Biochemist: Which surface of the target, a bacterial endonuclease, does this antibody Fv cover?

The target is: MFNHNYYVYFLTNFKKTTIYIGVTNDMDRRLNEHNTEPKGFTNKYNCKYLIYFEHYSNVNQAIDREKQLKKWSRKKKEWLISTTNLEWNFLNDDFLGD

The starting Fv is: VH: QVQLQESGPGLVKPSETLSLTCTVSGFSGSVYQDHWVRQAPGKGLEWLGVIYSSRKTYYNTPFTSRLTISVDTSKNQFSLKLSSVTAADTAVYYCARLDVGYDIHWGQGTLVTVSS VL: EIVLTQSPDFQSVTPKEKVTITCRASQSDVPELHWYQQKPDQSPKLLIKHFSILLSGIPSRFSGSGSGTDFTLTINSLEAEDAATYYCQQQEGTPLTFGQGTKLEIK

Predicted starting complex, target first:
């Protein structure tokens, strides 16, 4: 049996002013990569906090969803996050293992 | 596997309090919503209310004076109390847990009949 | 609060036909819309999430589409097992808002 776990995810900075959208098959690894990856950000602690995710068993569904969400306005992305994470709690610990 | 199971009395007398418990197993997450939804015979789905993992509650307007939703985190349970019931409260009652990104899990439902 | 209005309330259909069920939201540009199937004496079963994403195990004859205020569930080549009540559902802020339902029967 093959385990297919794909995530579309939103990251934010500590002050919750910027939203980054990505897709991954390994959330723990990806969150660690965002902590250590200097390229693509002007501030290395800028967008490290997980605030939203969607789980998919089909990679093409996850990729298509990421493309859709990247086209949305900031306001619509905020509305989406609030549907299931009303207080924008940081969710990193739900994925980080020992 | 995440599983939800409703439990409680199937028969409640008019004017009394309907009380149900939903037991959750196999769930791992820190942010979620616990919902109660009911369905009267032959009717559509009616949302009753929600309790968030933060303990914040919201009730559908017609039920604000009669409905209480509560949690017992030590038992992985959340509960419904609906006071002053009438025959109009006869329905199948469902519990549901909503995870981030609309990953939703439903109980199988339990029929509650309000009758003398 | 968003109100979801489905059309039709009831439809009697012939196997192998294409069926279209509509859901109209009282506000435009909603962030989420989902579709459920419910058979007698069963819990609601999620078919489609996020407008158009089929859940694992759902037959490819089901599809979801739409934007703005108008959303559609389509069943291409209806099968007898598809006789059920269908609900659209939206979550705006706190409420779990359902349409009134569309009952499909097979001729």
């Amino acid at each position: 049996m093959f385990n297919h776990n794909y995530y579309v995810y939103f990251l934010t900075n500590f002050k919750k002013t910027t939203i980054y959208i990505g897709v991954t098959n390994d959330m723990d690894r990806r969150l660690n990569e965002h902590n250590t990856e200097p390229k693509g950000f002007t501030n290395k602690y800028n967008c490290k906090y997980l605030i939203y995710f969607e789980h998919y068993s089909n990679v093409n569904q996850a990729i298509d969803r990421e493309k859709q969400l990247k086209k949305w306005s900031r306001k619509k992305k905020e509305w989406l996050i609030s549907t299931t994470n009303l207080e924008w709690n940081f969710l990193n610990d739900d994925f980080l293992g020992d | 596997q995440v599983q939800l199971q409703e439990s409680g009395p199937g028969l409640v007398k008019p004017s009394e309090t309907l009380s149900l418990t939903c037991t959750v197993s196999g769930f791992s997450g820190s942010v979620y919503q616990d919902h109660w939804v009911r369905q009267a015979p032959g009717k559509g789905l009616e949302w009753l209310g929600v309790i968030y993992s933060s303990r914040k509650t919201y009730y559908n307007t017609p039920f604000t004076s009669r409905l209480t939703i509560s949690v017992d985190t030590s038992k992985n349970q959340f509960s419904l109390k609906l006071s002053s019931v009438t025959a109009a409260d006869t329905a199948v009652y469902y519990c549901a847990r909503l995870d981030v990104g609309y990953d939703i899990h439903w109980g199988q439902g339990t029929l509650v009949t309000v009758s003398s | 609060e968003i109100v979801l209005t489905q059309s039709p309330d009831f439809q009697s259909v012939t196997p192998k036909e294409k069926v279209t069920i509509t859901c109209r939201a009282s506000q435009s540009d909603v962030p989420e819309l989902h579709w459920y199937q419910q058979k007698p004496d069963q819990s609601p079963k999620l078919l489609i999430k996020h407008f158009s994403i089929l859940l694992s195990g759902i037959p490819s004859r089901f599809s979801g589409s739409g934007s703005g205020t108008d959303f559609t569930l389509t069943i291409n080549s209806l099968e007898a097992e598809d006789a059920a009540t269908y609900y659209c559902q939206q979550q705006e802020g706190t409420p779990l808002t359902f349409g009134q339902g569309t009952k499909l029967e097979i001729k």

Structural biologist: It covers several helical stretches, a strand and adjoining loops, mixing aromatic and charged side chains. All structures here are predicted, and binding outcomes are computed from them rather than measured. H: and L: mark the binder's heavy and light chains, and target residues have no prefix. Numbering is sequential along each chain.

Biochemist: H:G29 grazes D94, and H:V100 rests against Y52, F53 and L91. Which direction does predicted binding move with H:G29L + H:V100S?

Structural biologist: Downward. Leucine reaches F53 and D94, but serine keeps only F53. H:G101 loses its backbone hydrogen bonds to F53 and T84, although H:Y102 gains contacts. Serine probably suits this hydrophobic patch poorly.

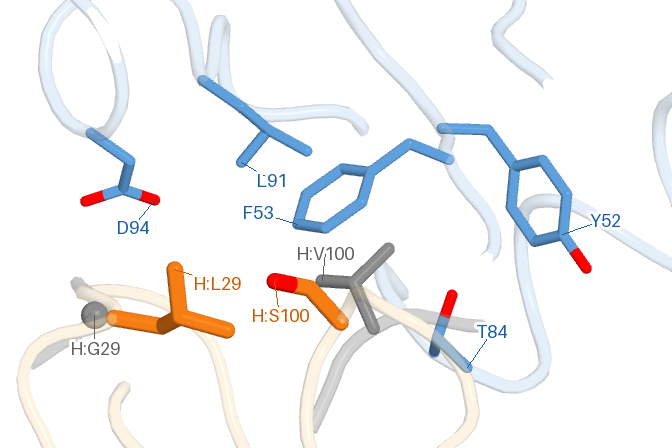
H:G29L + H:V100S near Y52, F53, L91 and D94, with old side chains gray, new ones orange and target residues blue. Dashes in these pictures mark polar contacts in a single prediction; only those that persist from model to model count as bonds in the text.

Biochemist: L:F51 lies against W72, and L:Q91 hydrogen-bonds to the T83 backbone. Assume L:F51Y + L:Q91R were introduced. Is binding predicted to drop?

Structural biologist: Yes, sharply, and no reliable pose emerges. Arginine may be too long for glutamine's site, but either substitution could be responsible.

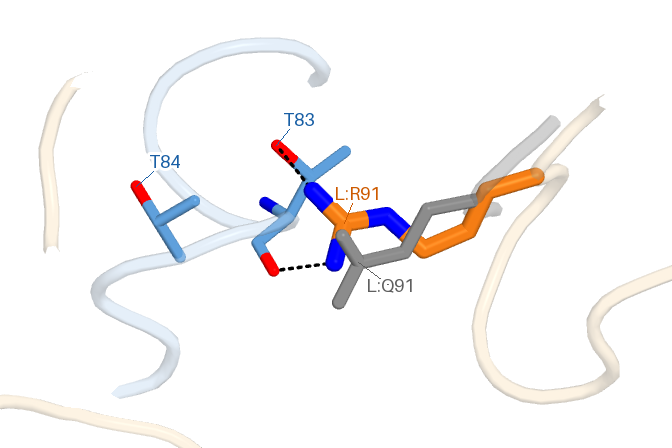
L:Q91R beside T83 and T84.

Biochemist: L:H50 contacts E54 and hydrogen-bonds to R65. With the valine's hydrophobic patch also involved, what does H:V100S + L:H50W do?

Structural biologist: It greatly weakens predicted binding, leaving the placement uncertain. Tryptophan may crowd a polar site while serine gives up packing.

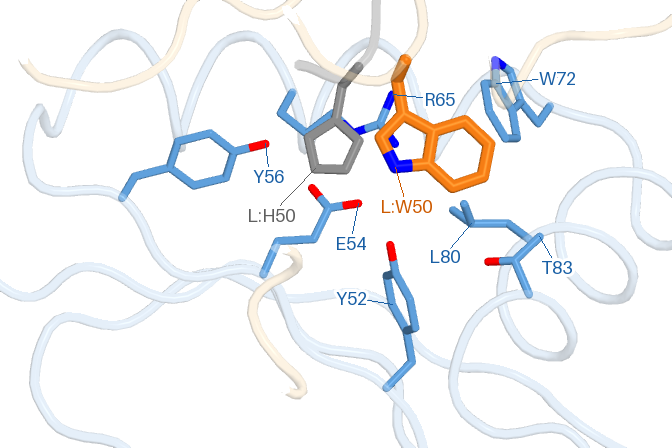
L:H50W laid onto the incumbent's pose near E54, Y56 and R65.

Biochemist: L:E32 forms a salt bridge with R65 and touches L80. True or false: L:E32L would outperform the incumbent.

Structural biologist: False, it is predicted to underperform badly, with no dependable pose. Leucine presumably fits poorly where a carboxylate meets a partly charged surface.

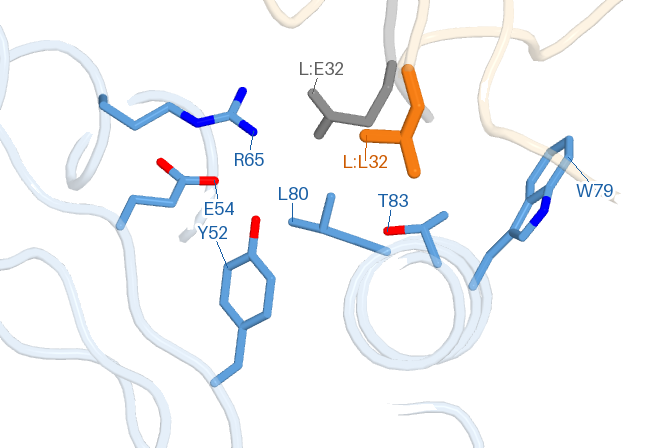
L:E32L laid onto the incumbent's pose near R65 and L80.

Biochemist: H:Y52 leans on L86, and L:I53 on Y56 and Q61. Would swapping to H:Y52Q + L:I53L improve our hit?

Structural biologist: No, it is a lateral change in the model, so the incumbent stays. Leucine keeps both partners, glutamine only brushes L86, and the H:G101 bond to F53 disappears. The tyrosine ring seems dispensable.

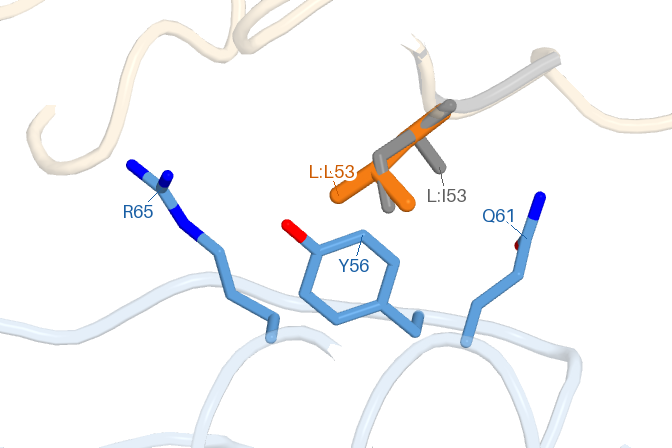
L:I53L beside Y56 and Q61.

Biochemist: H:S30 hydrogen-bonds to D94 through both backbone and side chain, and H:V100 covers its hydrophobic patch. Which way does predicted binding move with H:S30R + H:V100A?

Structural biologist: Steeply downward, with no trustworthy pose. Arginine may disrupt serine's close bonding, and alanine offers less packing surface.

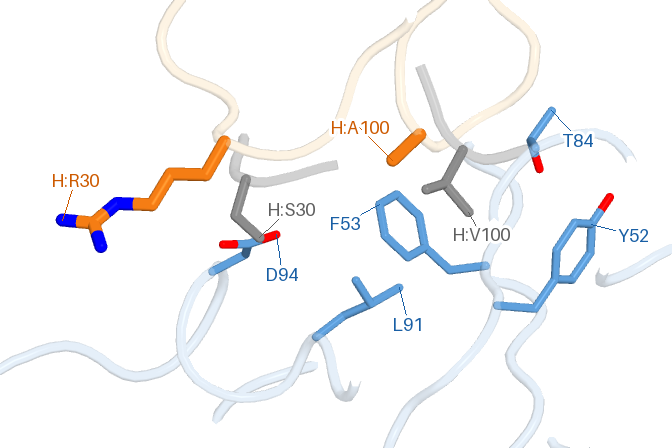
H:S30R + H:V100A laid onto the incumbent's pose near Y52, F53, L91 and D94.

Biochemist: L:G93 skims W79, S82 and T83, while H:Y52 meets L86. With H:Y52S + L:G93K, is binding predicted to drop?

Structural biologist: Yes, heavily, and the model cannot settle on a placement. There may be too little room for lysine where glycine sits.

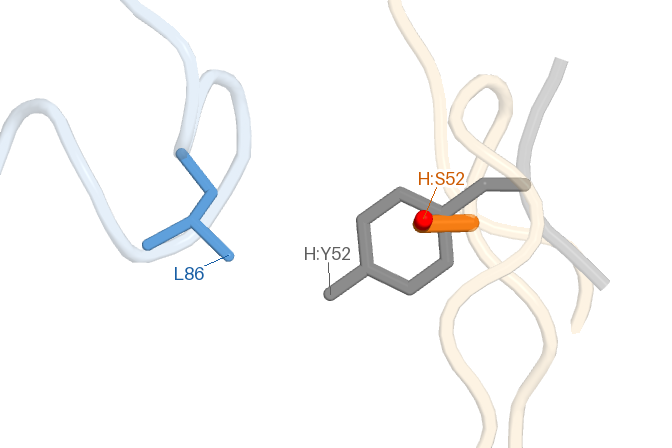
H:Y52S beside L86.

Biochemist: H:V31 nestles among N85, N89 and L91, and L:P31 rests on W79. What does H:V31Y + L:P31M do?

Structural biologist: It weakens predicted binding severely, and the contacts become unreliable. Both sites plausibly prefer compact residues, though their effects are not separated.

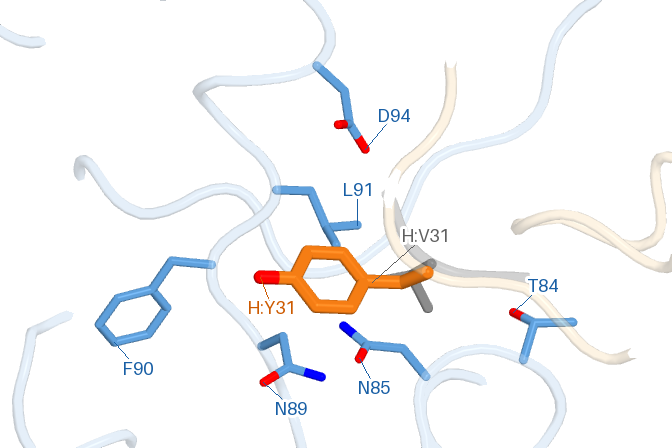
H:V31Y among N85, N89 and L91.

Biochemist: Take L:P31 on W79 again, with L:Q91 bonded to T83. True or false: L:P31L + L:Q91F would outperform the incumbent.

Structural biologist: False, it is predicted to fall far behind, without a credible pose. Phenylalanine cannot supply glutamine's hydrogen bond, and losing proline may loosen the loop.

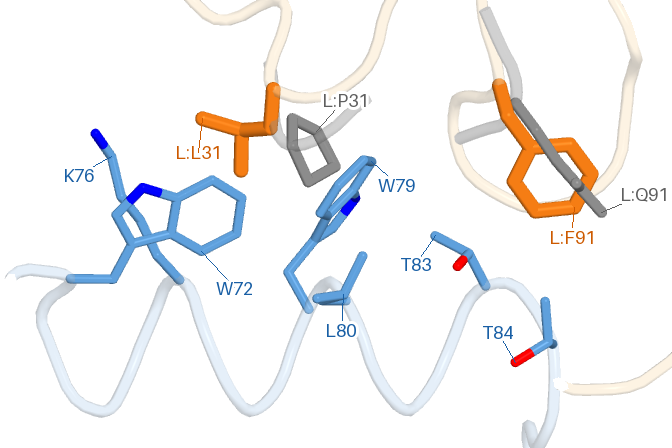
L:P31L + L:Q91F near W72, W79 and T83.

Biochemist: H:S54 just reaches E87, and L:H50 sits against E54 and R65. Would H:S54Y + L:H50K improve our hit?

Structural biologist: No, it is a large predicted setback, with the pose unresolved. Lysine might be repelled by R65, or tyrosine might crowd E87.

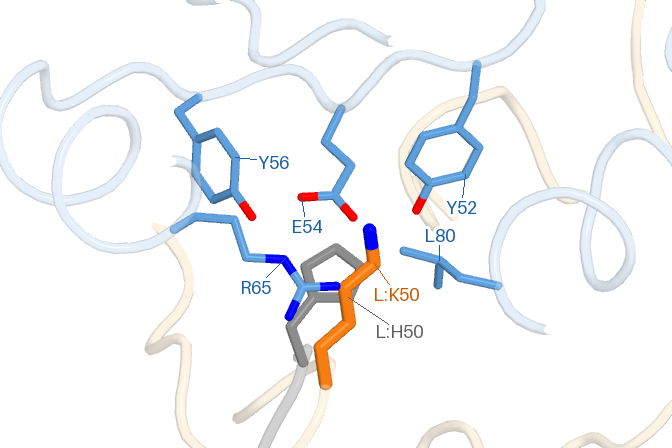
L:H50K laid onto the incumbent's pose near E54 and R65.

Biochemist: L:E92 grazes W79, and H:Y52 still contacts L86. Which direction does predicted binding move with H:Y52T + L:E92D?

Structural biologist: Strongly upward, making this the incumbent. Threonine has no steady contact, while aspartate lies against W79 and hydrogen-bonds to it. H:S54 now bonds to E87, L:V30 meets W79, and L:P31 meets W72. Shorter side chains may let the loops settle closer, but this pair cannot show which matters.

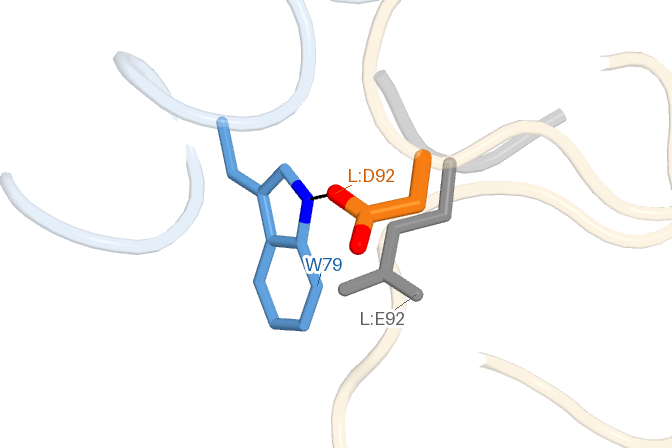
L:E92D beside W79.

Biochemist: H:D99 hardly contacts T84. Assume H:D99A were added. Is binding predicted to drop?

Structural biologist: No, it is predicted to rise, and the substitution is kept. Alanine makes equally little contact, but L:I2 gains packing with W79, and L:K49 with Y56. Local contacts do not explain the gain; perhaps removing a charge near the interface lowers the cost of shedding water.

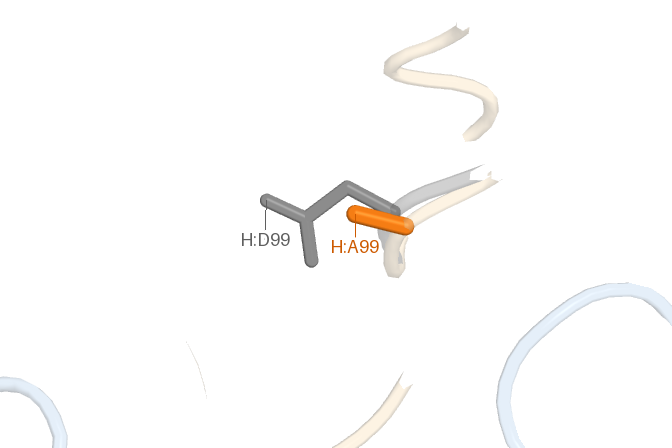
H:D99A, with no target residue close enough to draw.

Biochemist: L:D92 bonds to W79, and L:G93 skims S82 and T83. What does L:D92E + L:G93E do?

Structural biologist: It greatly weakens predicted binding. L:E92 touches W79 without the hydrogen bond, and L:E93 finds no steady partner. The H:G101 bond to F53 goes, as does packing by L:I2 on W79 and L:D29 on K76. Replacing glycine may distort the loop.

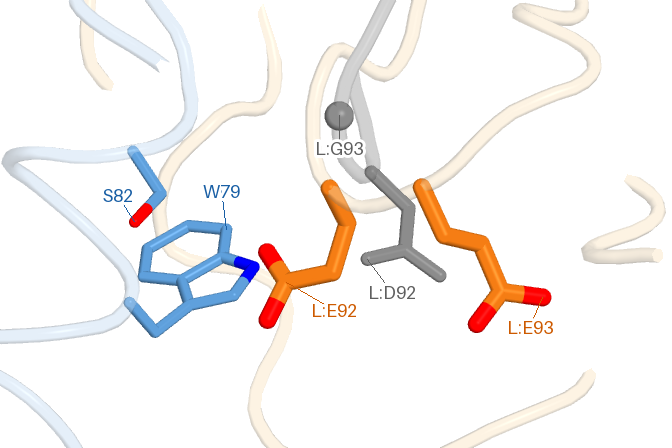
L:D92E + L:G93E near W79 and S82.

Biochemist: H:Q33 hydrogen-bonds to the backbone of T83, a residue L:G93 also brushes. True or false: H:Q33T + L:G93K would outperform the incumbent.

Structural biologist: False, predicted binding is far weaker. Threonine only grazes T83 and T84, lysine scarcely reaches W79, and H:G101 loses its bond to T84. Threonine may be too short, and replacing this glycine is again suspect.

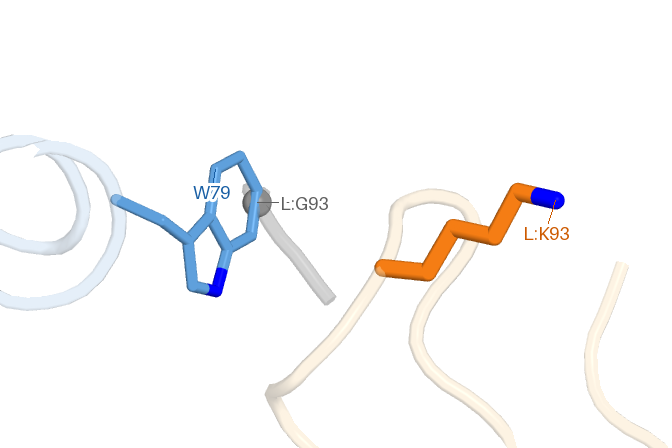
L:G93K near W79, with the old binder laid onto the new pose.

Biochemist: Would L:D92E alone, replacing the aspartate bonded to W79, improve our hit?

Structural biologist: No, the prediction is level, so aspartate stays. Glutamate has no steady contact, suggesting that the bond is dispensable. That implicates L:G93E in the earlier loss and hints that H:Y52T matters in the earlier gain.

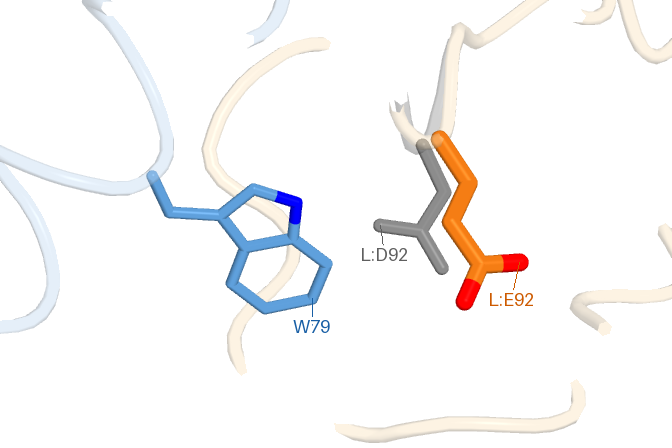
L:D92E beside W79.

Biochemist: At that same contact with W79, which way does predicted binding move with L:D92L?

Structural biologist: Nowhere much, and the incumbent stands. Leucine lies against W79, so this position seems tolerant. L:E32 gains T83 but loses its salt bridge with R65, so that bridge alone may not explain the cost of L:E32L.

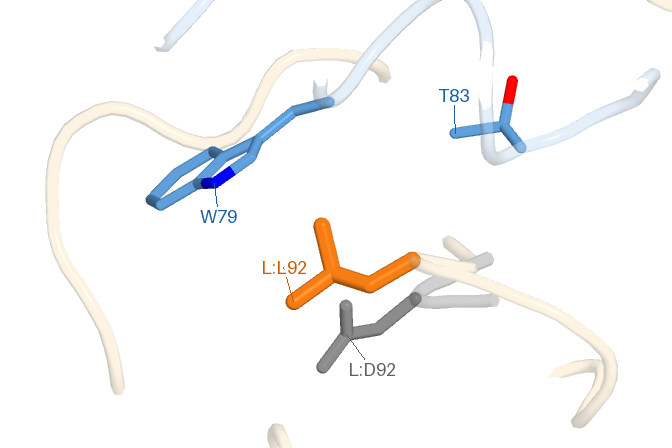
L:D92L near W79 and T83.

Biochemist: L:V30 contacts W79, and L:F51 contacts W72. Assume L:V30F + L:F51T were introduced. Is binding predicted to drop?

Structural biologist: No, it is predicted to rise, and both are kept. Phenylalanine rests on W79, while threonine has no steady partner. L:E32 gains packing with both tryptophans and the L:Q91 backbone bonds to W79, although L:D29 loses its salt bridge with K76. Relocating aromatic bulk may improve the fit, but neither substitution is isolated.

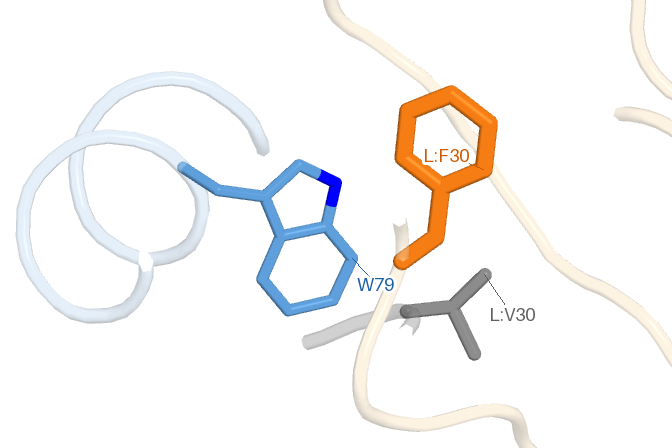
L:V30F beside W79.

Biochemist: Which design ranks best overall?

Structural biologist: The one carrying H:Y52T + H:D99A + L:V30F + L:F51T + L:E92D. It has a confidently modelled interface and is predicted to bind far better than the start.

Its sequence is: VH: QVQLQESGPGLVKPSETLSLTCTVSGFSGSVYQDHWVRQAPGKGLEWLGVITSSRKTYYNTPFTSRLTISVDTSKNQFSLKLSSVTAADTAVYYCARLAVGYDIHWGQGTLVTVSS VL: EIVLTQSPDFQSVTPKEKVTITCRASQSDFPELHWYQQKPDQSPKLLIKHTSILLSGIPSRFSGSGSGTDFTLTINSLEAEDAATYYCQQQDGTPLTFGQGTKLEIK

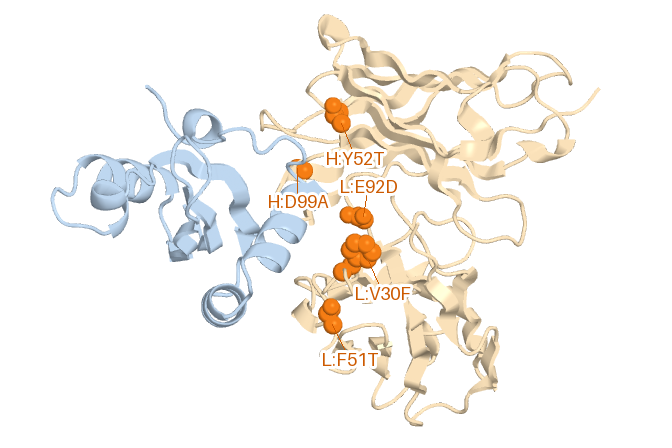
The final complex, with the target pale blue, the binder pale orange and side chains differing from the start as orange spheres.

Biochemist: So what does this target want from a binder?

Structural biologist: On the heavy chain, the predictions favor compact hydrophobic residues: H:V100 against Y52, F53 and L91, and H:V31 against N85, N89 and L91. Hydrogen bonds surround them, from H:S30 to D94, H:Q33 to T83, and the H:G101 backbone to F53 and T84. Small, uncharged residues suit H:52 and H:99.

On the light chain, they favor L:F30 and L:P31 against W79, L:E32 and L:H50 facing R65, an aliphatic residue at L:53, and L:Q91 bonding to T83. L:92 accepts aspartate, glutamate or leucine.

They disfavor leucine at L:32, long charged residues replacing L:G93, shrinking H:V100, and the larger replacements tried at L:P31, L:H50 and L:Q91. Apart from L:E32L, those warnings rest on paired substitutions, so individual blame remains an inference.